Designing a minibinder against bacterial dihydropteroate synthase

Target sequence: YSPVILDSDEADGASNLIMIGERTNANGSKKFREAMLDADWDTCVSMAKEQVKEGSHVIDVCVDYVGRDGAADMDEIAQRFATQSSVPLVLDSTEPEVLEAGLRWLGGRALLNSANLEDGEEEGSRGDRVFRLAKEYGAAVI

Starting binder: GGALIILGGDSPEERMEILREQSEIFLRYRRRNPGERNSPKTRRMVRQMRRLFIYALRNAQSEEERREILALMREVFSQ

Predicted complex (target, then binder):
């Protein structure tokens, strides 16, 4: 497997490719899931750093796993990653509290995936909470 | 603006293993907590399971894999 980077003669939004490392997802990687479930946070972070070495510009981290405390798991990974790499993280969760756990360590280095509008856009909705978190920490929303 | 190339990913077998594992955790919780259908914890677990199945269907690489995912989804979300 090799990434493809498209080079464009035009200065538009489609001219550059951003490579996202997604092997740090509990729902898409057996190795990451097993490390997370064993509280082997060093392996979780090593997997993220390996993707940086392979050319990833941004690393997606998803710790969502049915029945677990995702905020606690994200806290463990983000605190370690924050001191070991400068590459941005996509914080990937359905739960605003998980996103907030990562933001406390990463601030503006984080990208939030995603604002879910299932509950609407009103004050107090999950989508509203995500946008408020993004504004507070200076993070982008995907 | 901008195109994203996503690196990595598990095999179909590994994705199915993860999907089945979380499905069993969810079903076991419902069996052990019959009065909790509308609790905040149950609603959160339902959101997580729903996203997981959408992800699995989006990444399915064969009709056999898709059929297996749909069968499990029906089992998980049936009464």

Every structure and binding verdict here is a computed prediction, not a measurement.

1. Problem: What happens to binding when the binder takes E17->D, Q22->R and R47->F? Solution: It likely goes down. The replacements lie in helices 1 and 2, but neither design docks convincingly, so contacts cannot explain the loss. The start remains the running best.

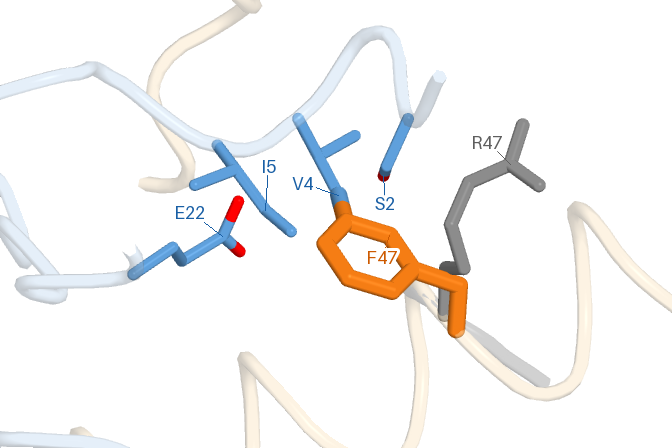
R47->F near target S2, V4, I5 and E22, with the old binder laid onto the new pose (old side chain gray, new orange, target residues blue). The close-ups each come from a single predicted structure, whose polar contacts are dashed; the description keeps to bonds found in a majority of the models.

2. Problem: Does E14->Q help or harm binding? Solution: Neither, really, in the prediction. The neutral Q14 in helix 1 only grazes target K30, and the start offers no reliable pose for comparison.

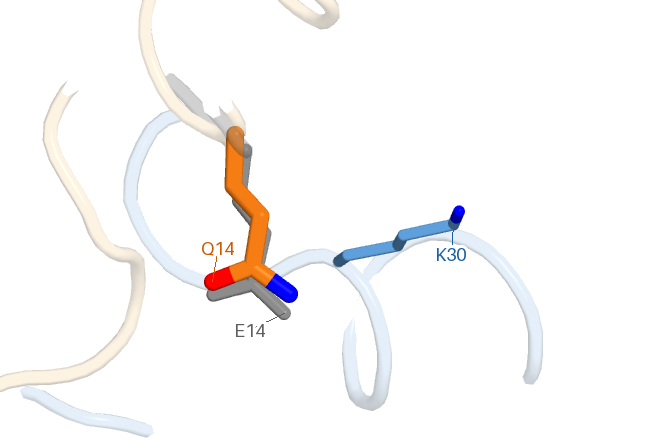
E14->Q beside target K30.

3. Problem: What's the binding verdict on D10->S? Solution: Indifferent: no real change is predicted. The binder's loop loses a negative charge, and its placement on the target stays uncertain.

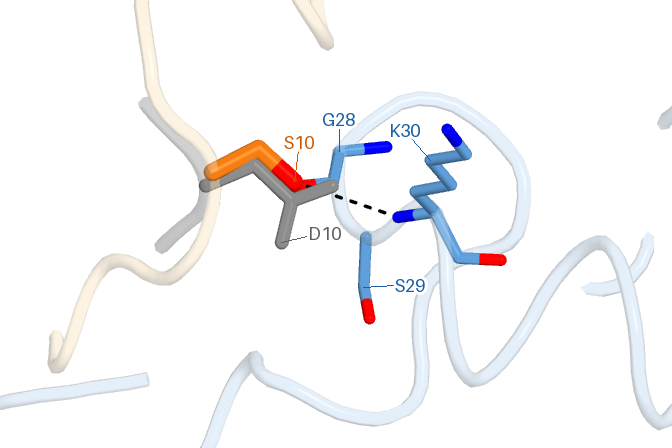
D10->S with target G28, S29 and K30.

4. Problem: What happens to binding in the F26->Y variant? Solution: It likely stays put. Adding a hydroxyl to this helix 1 ring still leaves no dependable pose.

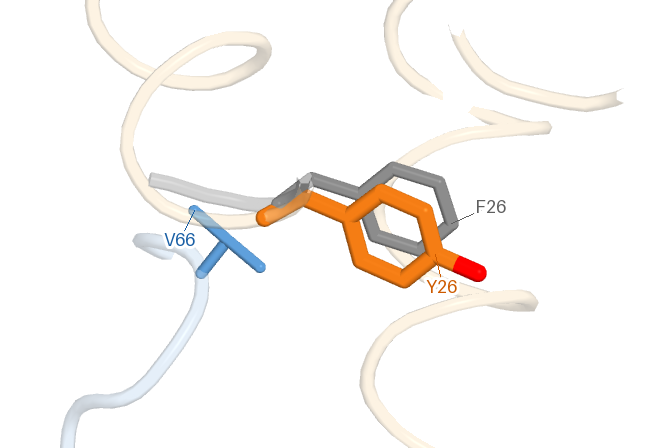
F26->Y near target V66.

5. Problem: Does L7->G help or harm binding? Solution: It is predicted to help greatly. The binder now has a credible pose, with loop residue G7 brushing target Y1, S2, E22 and R23. Such light contact suggests that the gain comes from removing bulk or letting the backbone turn. This becomes the running best.

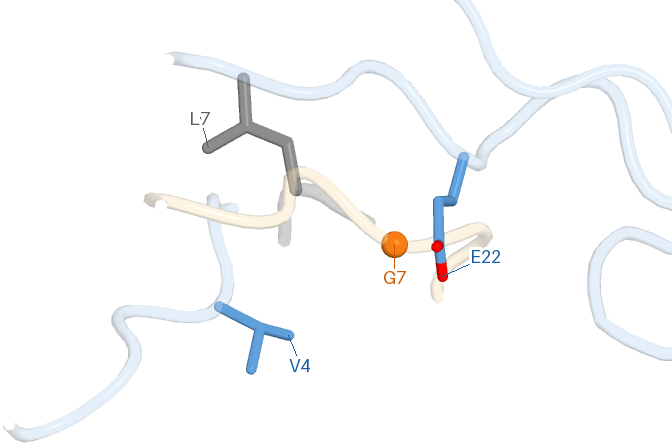
L7->G near target V4 and E22, with the old binder laid onto the new pose.

6. Problem: What's the binding verdict on R44->H? Solution: Unfavorable: weaker predicted binding. Either helix 2 side chain rests against target E95, but the shorter, mostly neutral histidine may suit that acid less well. A new hydrogen bond from binder Q48 to the backbone of target G67 does not compensate.

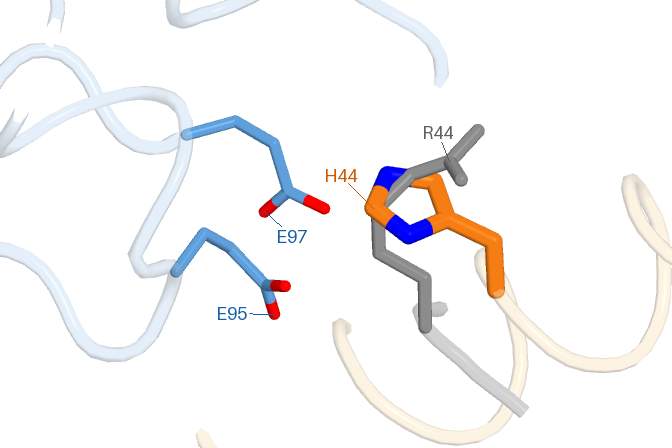
R44->H with target E95 and E97.

7. Problem: What happens to binding in the L4->I variant? Solution: It likely stays put. This strand residue trades contact with target I5 for L17, while still touching target M19 and hydrogen bonding to I18 and I20. Those bonds join backbone to backbone, which may explain the tolerance. L4 stays.

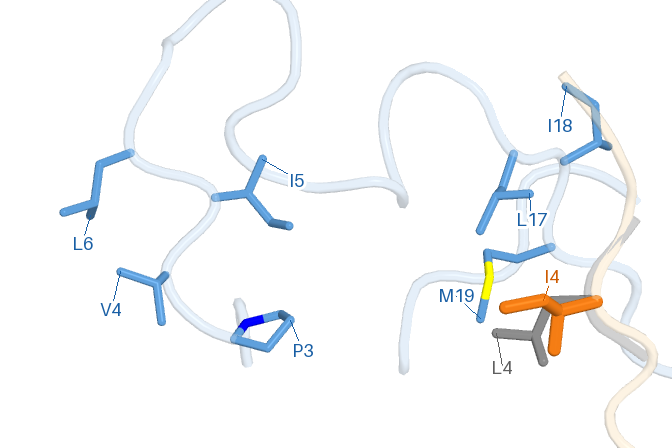
L4->I among target I5, L17, I18 and M19.

8. Problem: Does D10->S help or harm binding, now that G7 is present? Solution: It likely harms. D10 forms a salt bridge with target R33, lies against G28 and S29, and hydrogen bonds to the backbone of S29 and K30. Serine bonds to the target backbone at G28 and K30 but loses the packing and the bridge. Binder E21 picks up target R33, apparently without making up the loss.

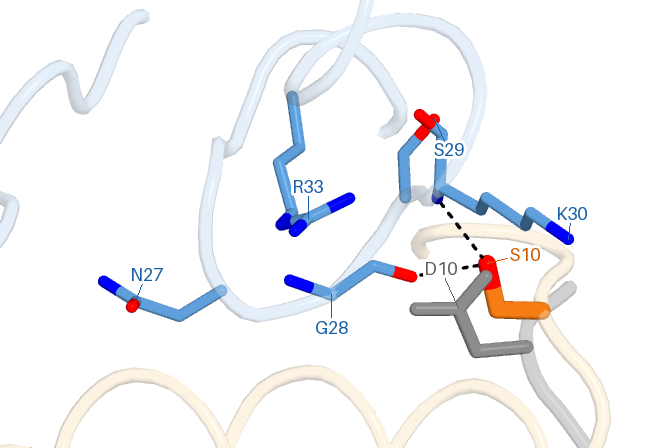
D10->S with target G28, S29, K30 and R33.

9. Problem: What's the binding verdict on L52->A? Solution: Favorable: stronger predicted binding. Leucine in helix 2 presses against target N27, which alanine scarcely reaches. Binder E17 and E21 gain salt bridges with target R33, and Q48 meets target Y65, though D10 loosens its hold on target G28 and S29. Less bulk may let the helices settle better. A52 joins the running best.

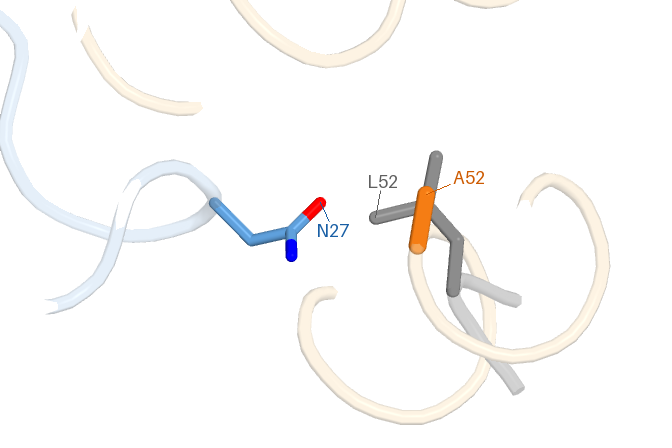
L52->A beside target N27.

10. Problem: What happens to binding in the Q48->R variant? Solution: It likely goes down. Glutamine in helix 2 hydrogen bonds to the target backbone at G67 and R68. Arginine trades the G67 bond for one to target Y65 and adds a salt bridge with D64, while binder R51 shifts from target T94 to D92. These contacts do not clearly explain the loss.

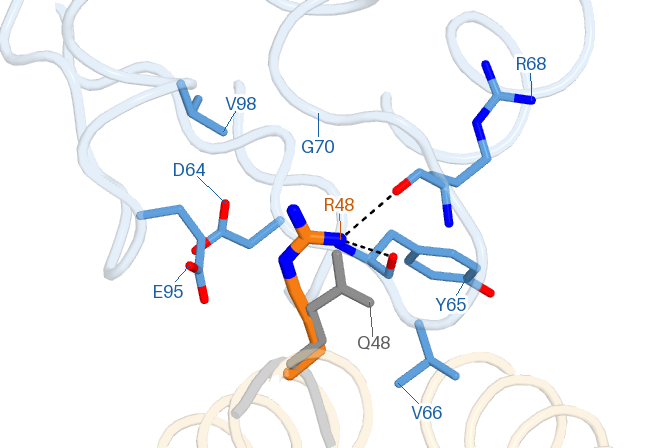
Q48->R with target D64, Y65, V66 and R68.

11. Problem: Do Q22->E, F26->Y and R50->Q together help or harm binding? Solution: They are predicted to harm it severely. In helix 1, position 22 keeps its contacts with target Y65 and V66 but loses its hydrogen bond to N27, while position 26 still only skims target V66. In helix 2, the salt bridge from R50 to target E118 disappears. Either loss may matter, as may the more negative charge facing an acidic target, but no replacement can be singled out.

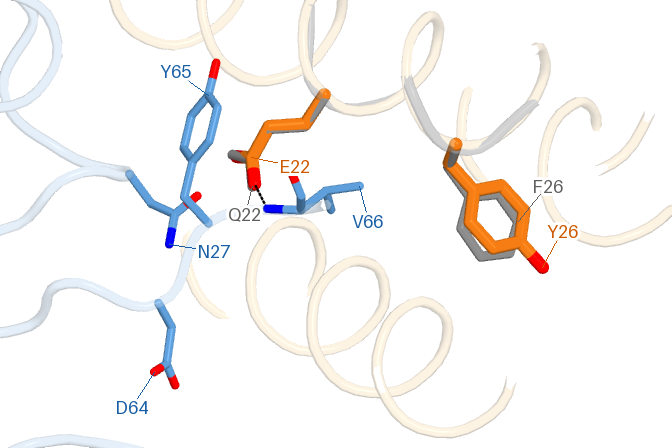
Q22->E and F26->Y with target N27, D64, Y65 and V66.

12. Problem: What's the binding verdict on G9->D? Solution: Favorable: stronger binding is expected. Glycine makes no lasting contact, whereas aspartate leans on target R23, pairs backbones with G28 and hydrogen bonds to S29. Binder D10 gains contacts with target G28 and R33. A better anchored loop seems to outweigh E17 losing its salt bridges to target K30 and R33, and binder I18 leaving target N27. D9 joins the running best.

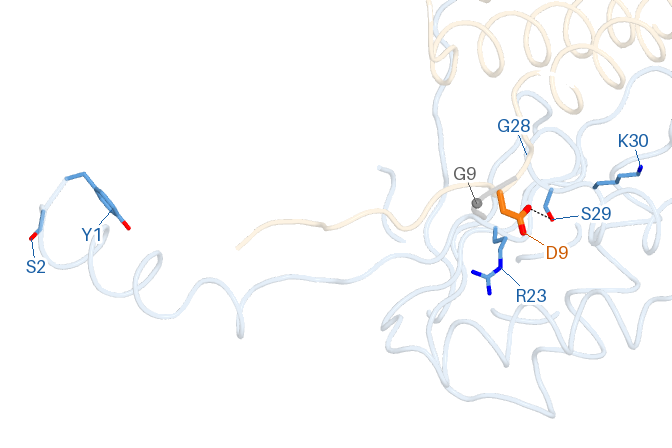
G9->D with target R23, G28, S29 and K30.

13. Problem: What happens to binding when the binder takes I5->R, I18->N and L19->V? Solution: It likely goes up. On the strand, R5 keeps isoleucine's contact with target E22, adds a salt bridge to it and reaches I20. In helix 1, N18 gives up target Y65 but hydrogen bonds to N27 and R33, while position 19 stays off the interface. Binder E17 regains target K30, and I25 and Q48 add contacts with target Y65. Matching polar side chains to polar partners plausibly helps, though the credit cannot be divided. All three enter the running best.

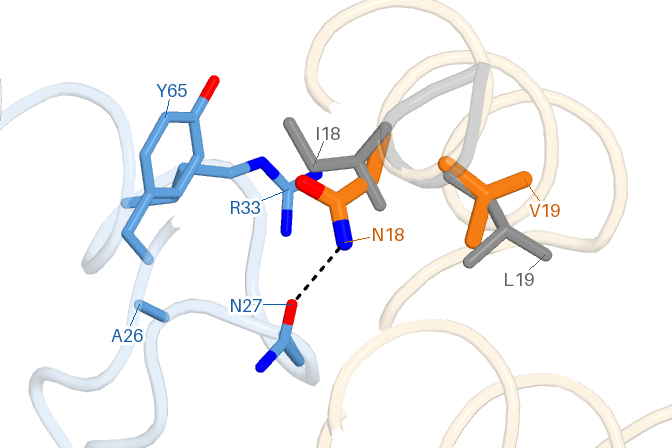
Binder I18->N and L19->V with target A26, N27, R33 and Y65.

14. Problem: Does D9->E help or harm binding? Solution: Neither, by prediction. The longer acid keeps the contact with target R23 and the backbone bond to G28 but drops the hydrogen bond to S29, which therefore seems dispensable. D9 stays.

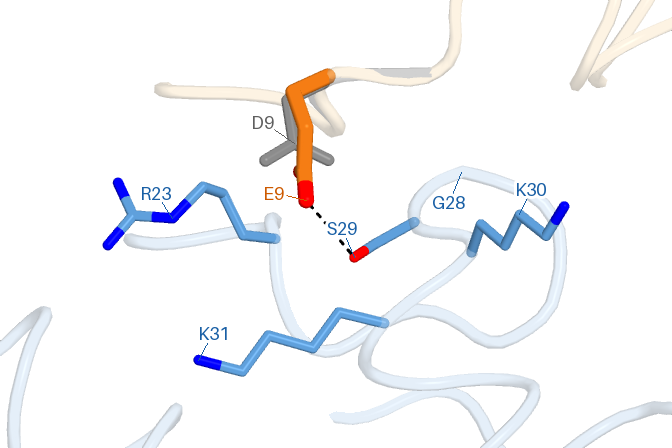
D9->E with target R23, G28 and S29.

15. Problem: What's the binding verdict on G2->P, L4->H and R51->T? Solution: Indifferent: no real change is expected. The strand keeps its backbone bonds to target I18 and I20, and P2 adds contact with target N16 and L17. T51 loses arginine's salt bridges to target D64 and D92, and Q48 its bond to target Y65. New packing, including binder F26 and M45 on target V66, may offset this. None is carried forward.

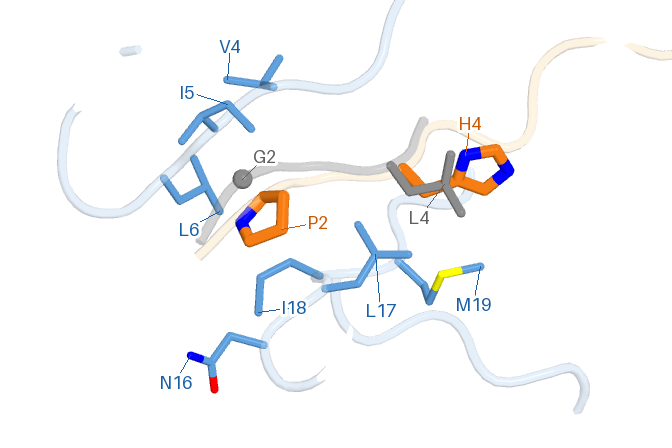
L4->H and G2->P with target N16, L17, I18 and M19.

16. Problem: What happens to binding in the E21->V variant? Solution: It likely stays put. Acidic or hydrophobic, this helix 1 side chain hardly reaches target Y65, so little seems to depend on it. E21 stays.

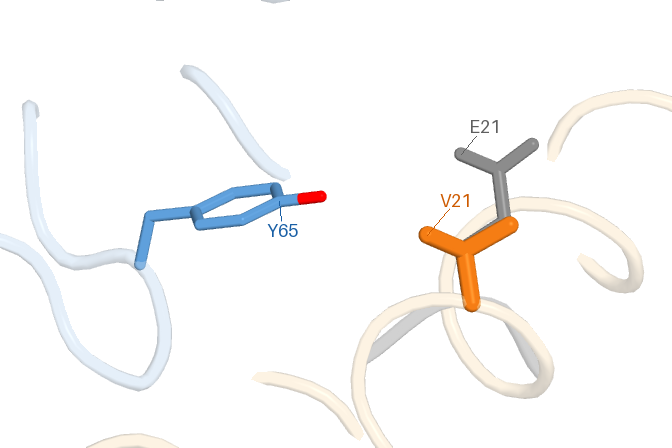
E21->V near target Y65.

17. Problem: Does E17->Q help or harm binding? Solution: Likely neither. Removing the charge breaks the salt bridge from helix 1 to target K30. That bridge comes and goes in earlier variants and probably contributes little. E17 stays.

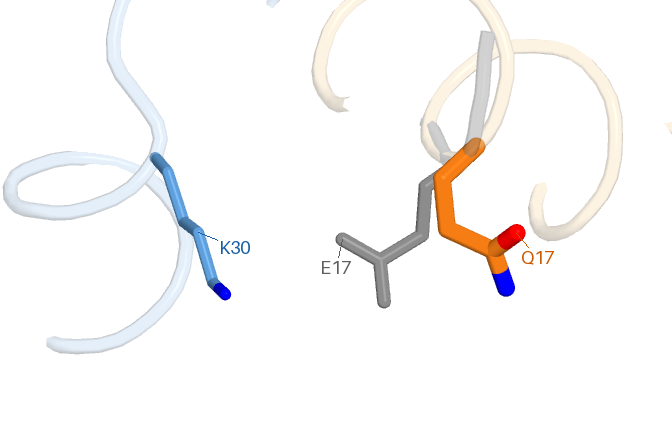
E17->Q near target K30.

18. Problem: What's the binding verdict on G7->P, T42->G and Q48->R? Solution: Indifferent: predicted binding holds level. Position 7 stays at the fringe by target E22, and position 42 in helix 2 has no lasting contact. R48 loses glutamine's hydrogen bonds to the target backbone but forms a salt bridge with target D64, while binder M45 meets target V66. Q48->R alone fares worse in variant 10, so its companions or the changed background may compensate. The running best is unchanged.

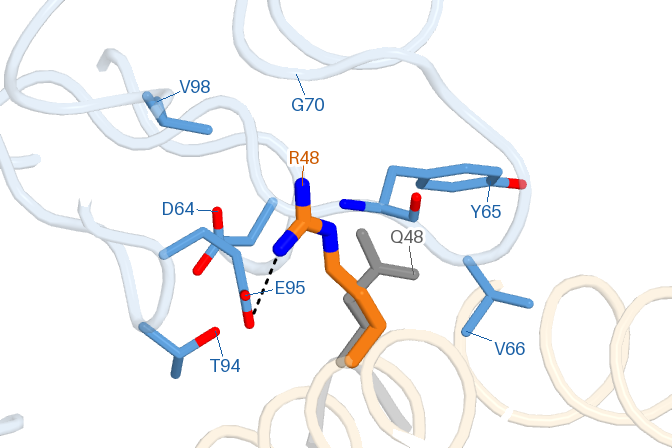
Q48->R with target D64, Y65 and V66.

19. Problem: What happens to binding with G7->P, Q48->A and R51->Q? Solution: It likely stays put. P7 remains peripheral. A48 keeps contact with target V66 but loses the hydrogen bonds to Y65, G67 and R68, and Q51 gives up the salt bridges to target D64 and D92. Gains elsewhere may balance this: binder M45 meets target V66, R47 meets target T94, and Y55 hydrogen bonds to target E22. None is kept.

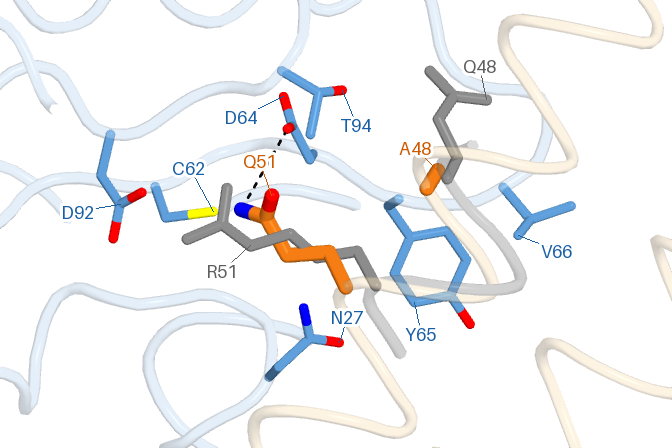
R51->Q and Q48->A with target D64, Y65, V66 and D92.

The best design overall is variant 13, which carries I5->R, L7->G, G9->D, I18->N, L19->V and L52->A. It has a confidently modelled interface and is predicted to bind far better than the start.

Final binder: GGALRIGGDDSPEERMENVREQSEIFLRYRRRNPGERNSPKTRRMVRQMRRAFIYALRNAQSEEERREILALMREVFSQ

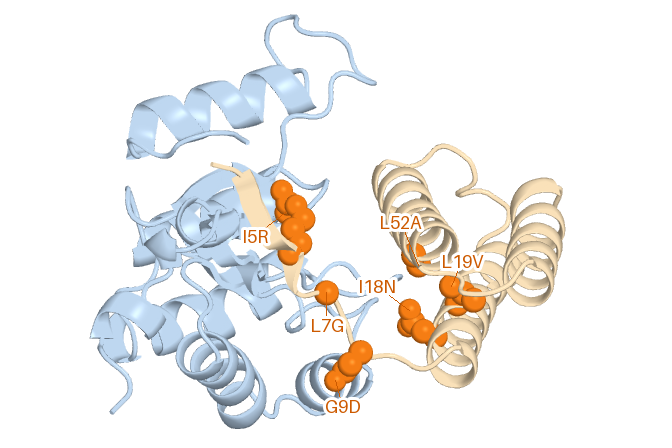
The final complex, with the target pale blue, the binder pale orange and side chains that differ from the start as orange spheres.

The predictions favor a binder whose strand, at positions 2 to 6, pairs backbones with target I18, I20 and E22. Side chains there have some latitude, and R5 suits the acidic target E22. In the loop, they favor glycine over leucine at 7, an acid at 9 beside target R23, and aspartate at 10 for target R33.

On the helices, the favored design offers the amides N18 and Q22 to target N27 and keeps position 52 small. Hydrophobic I25, M45 and M49, along with Q48, cover the target loop around V66, while R44, R47, R50 and R51 face target acids E95, E118, D64 and D92. Positions 17 and 21 look forgiving, and 48 and 51 can change in some combinations. The predictions argue against leucine at 7 or 52, serine at 10, histidine at 44, arginine at 48 as a lone replacement, and giving up the Q22 amide and the R50 charge together.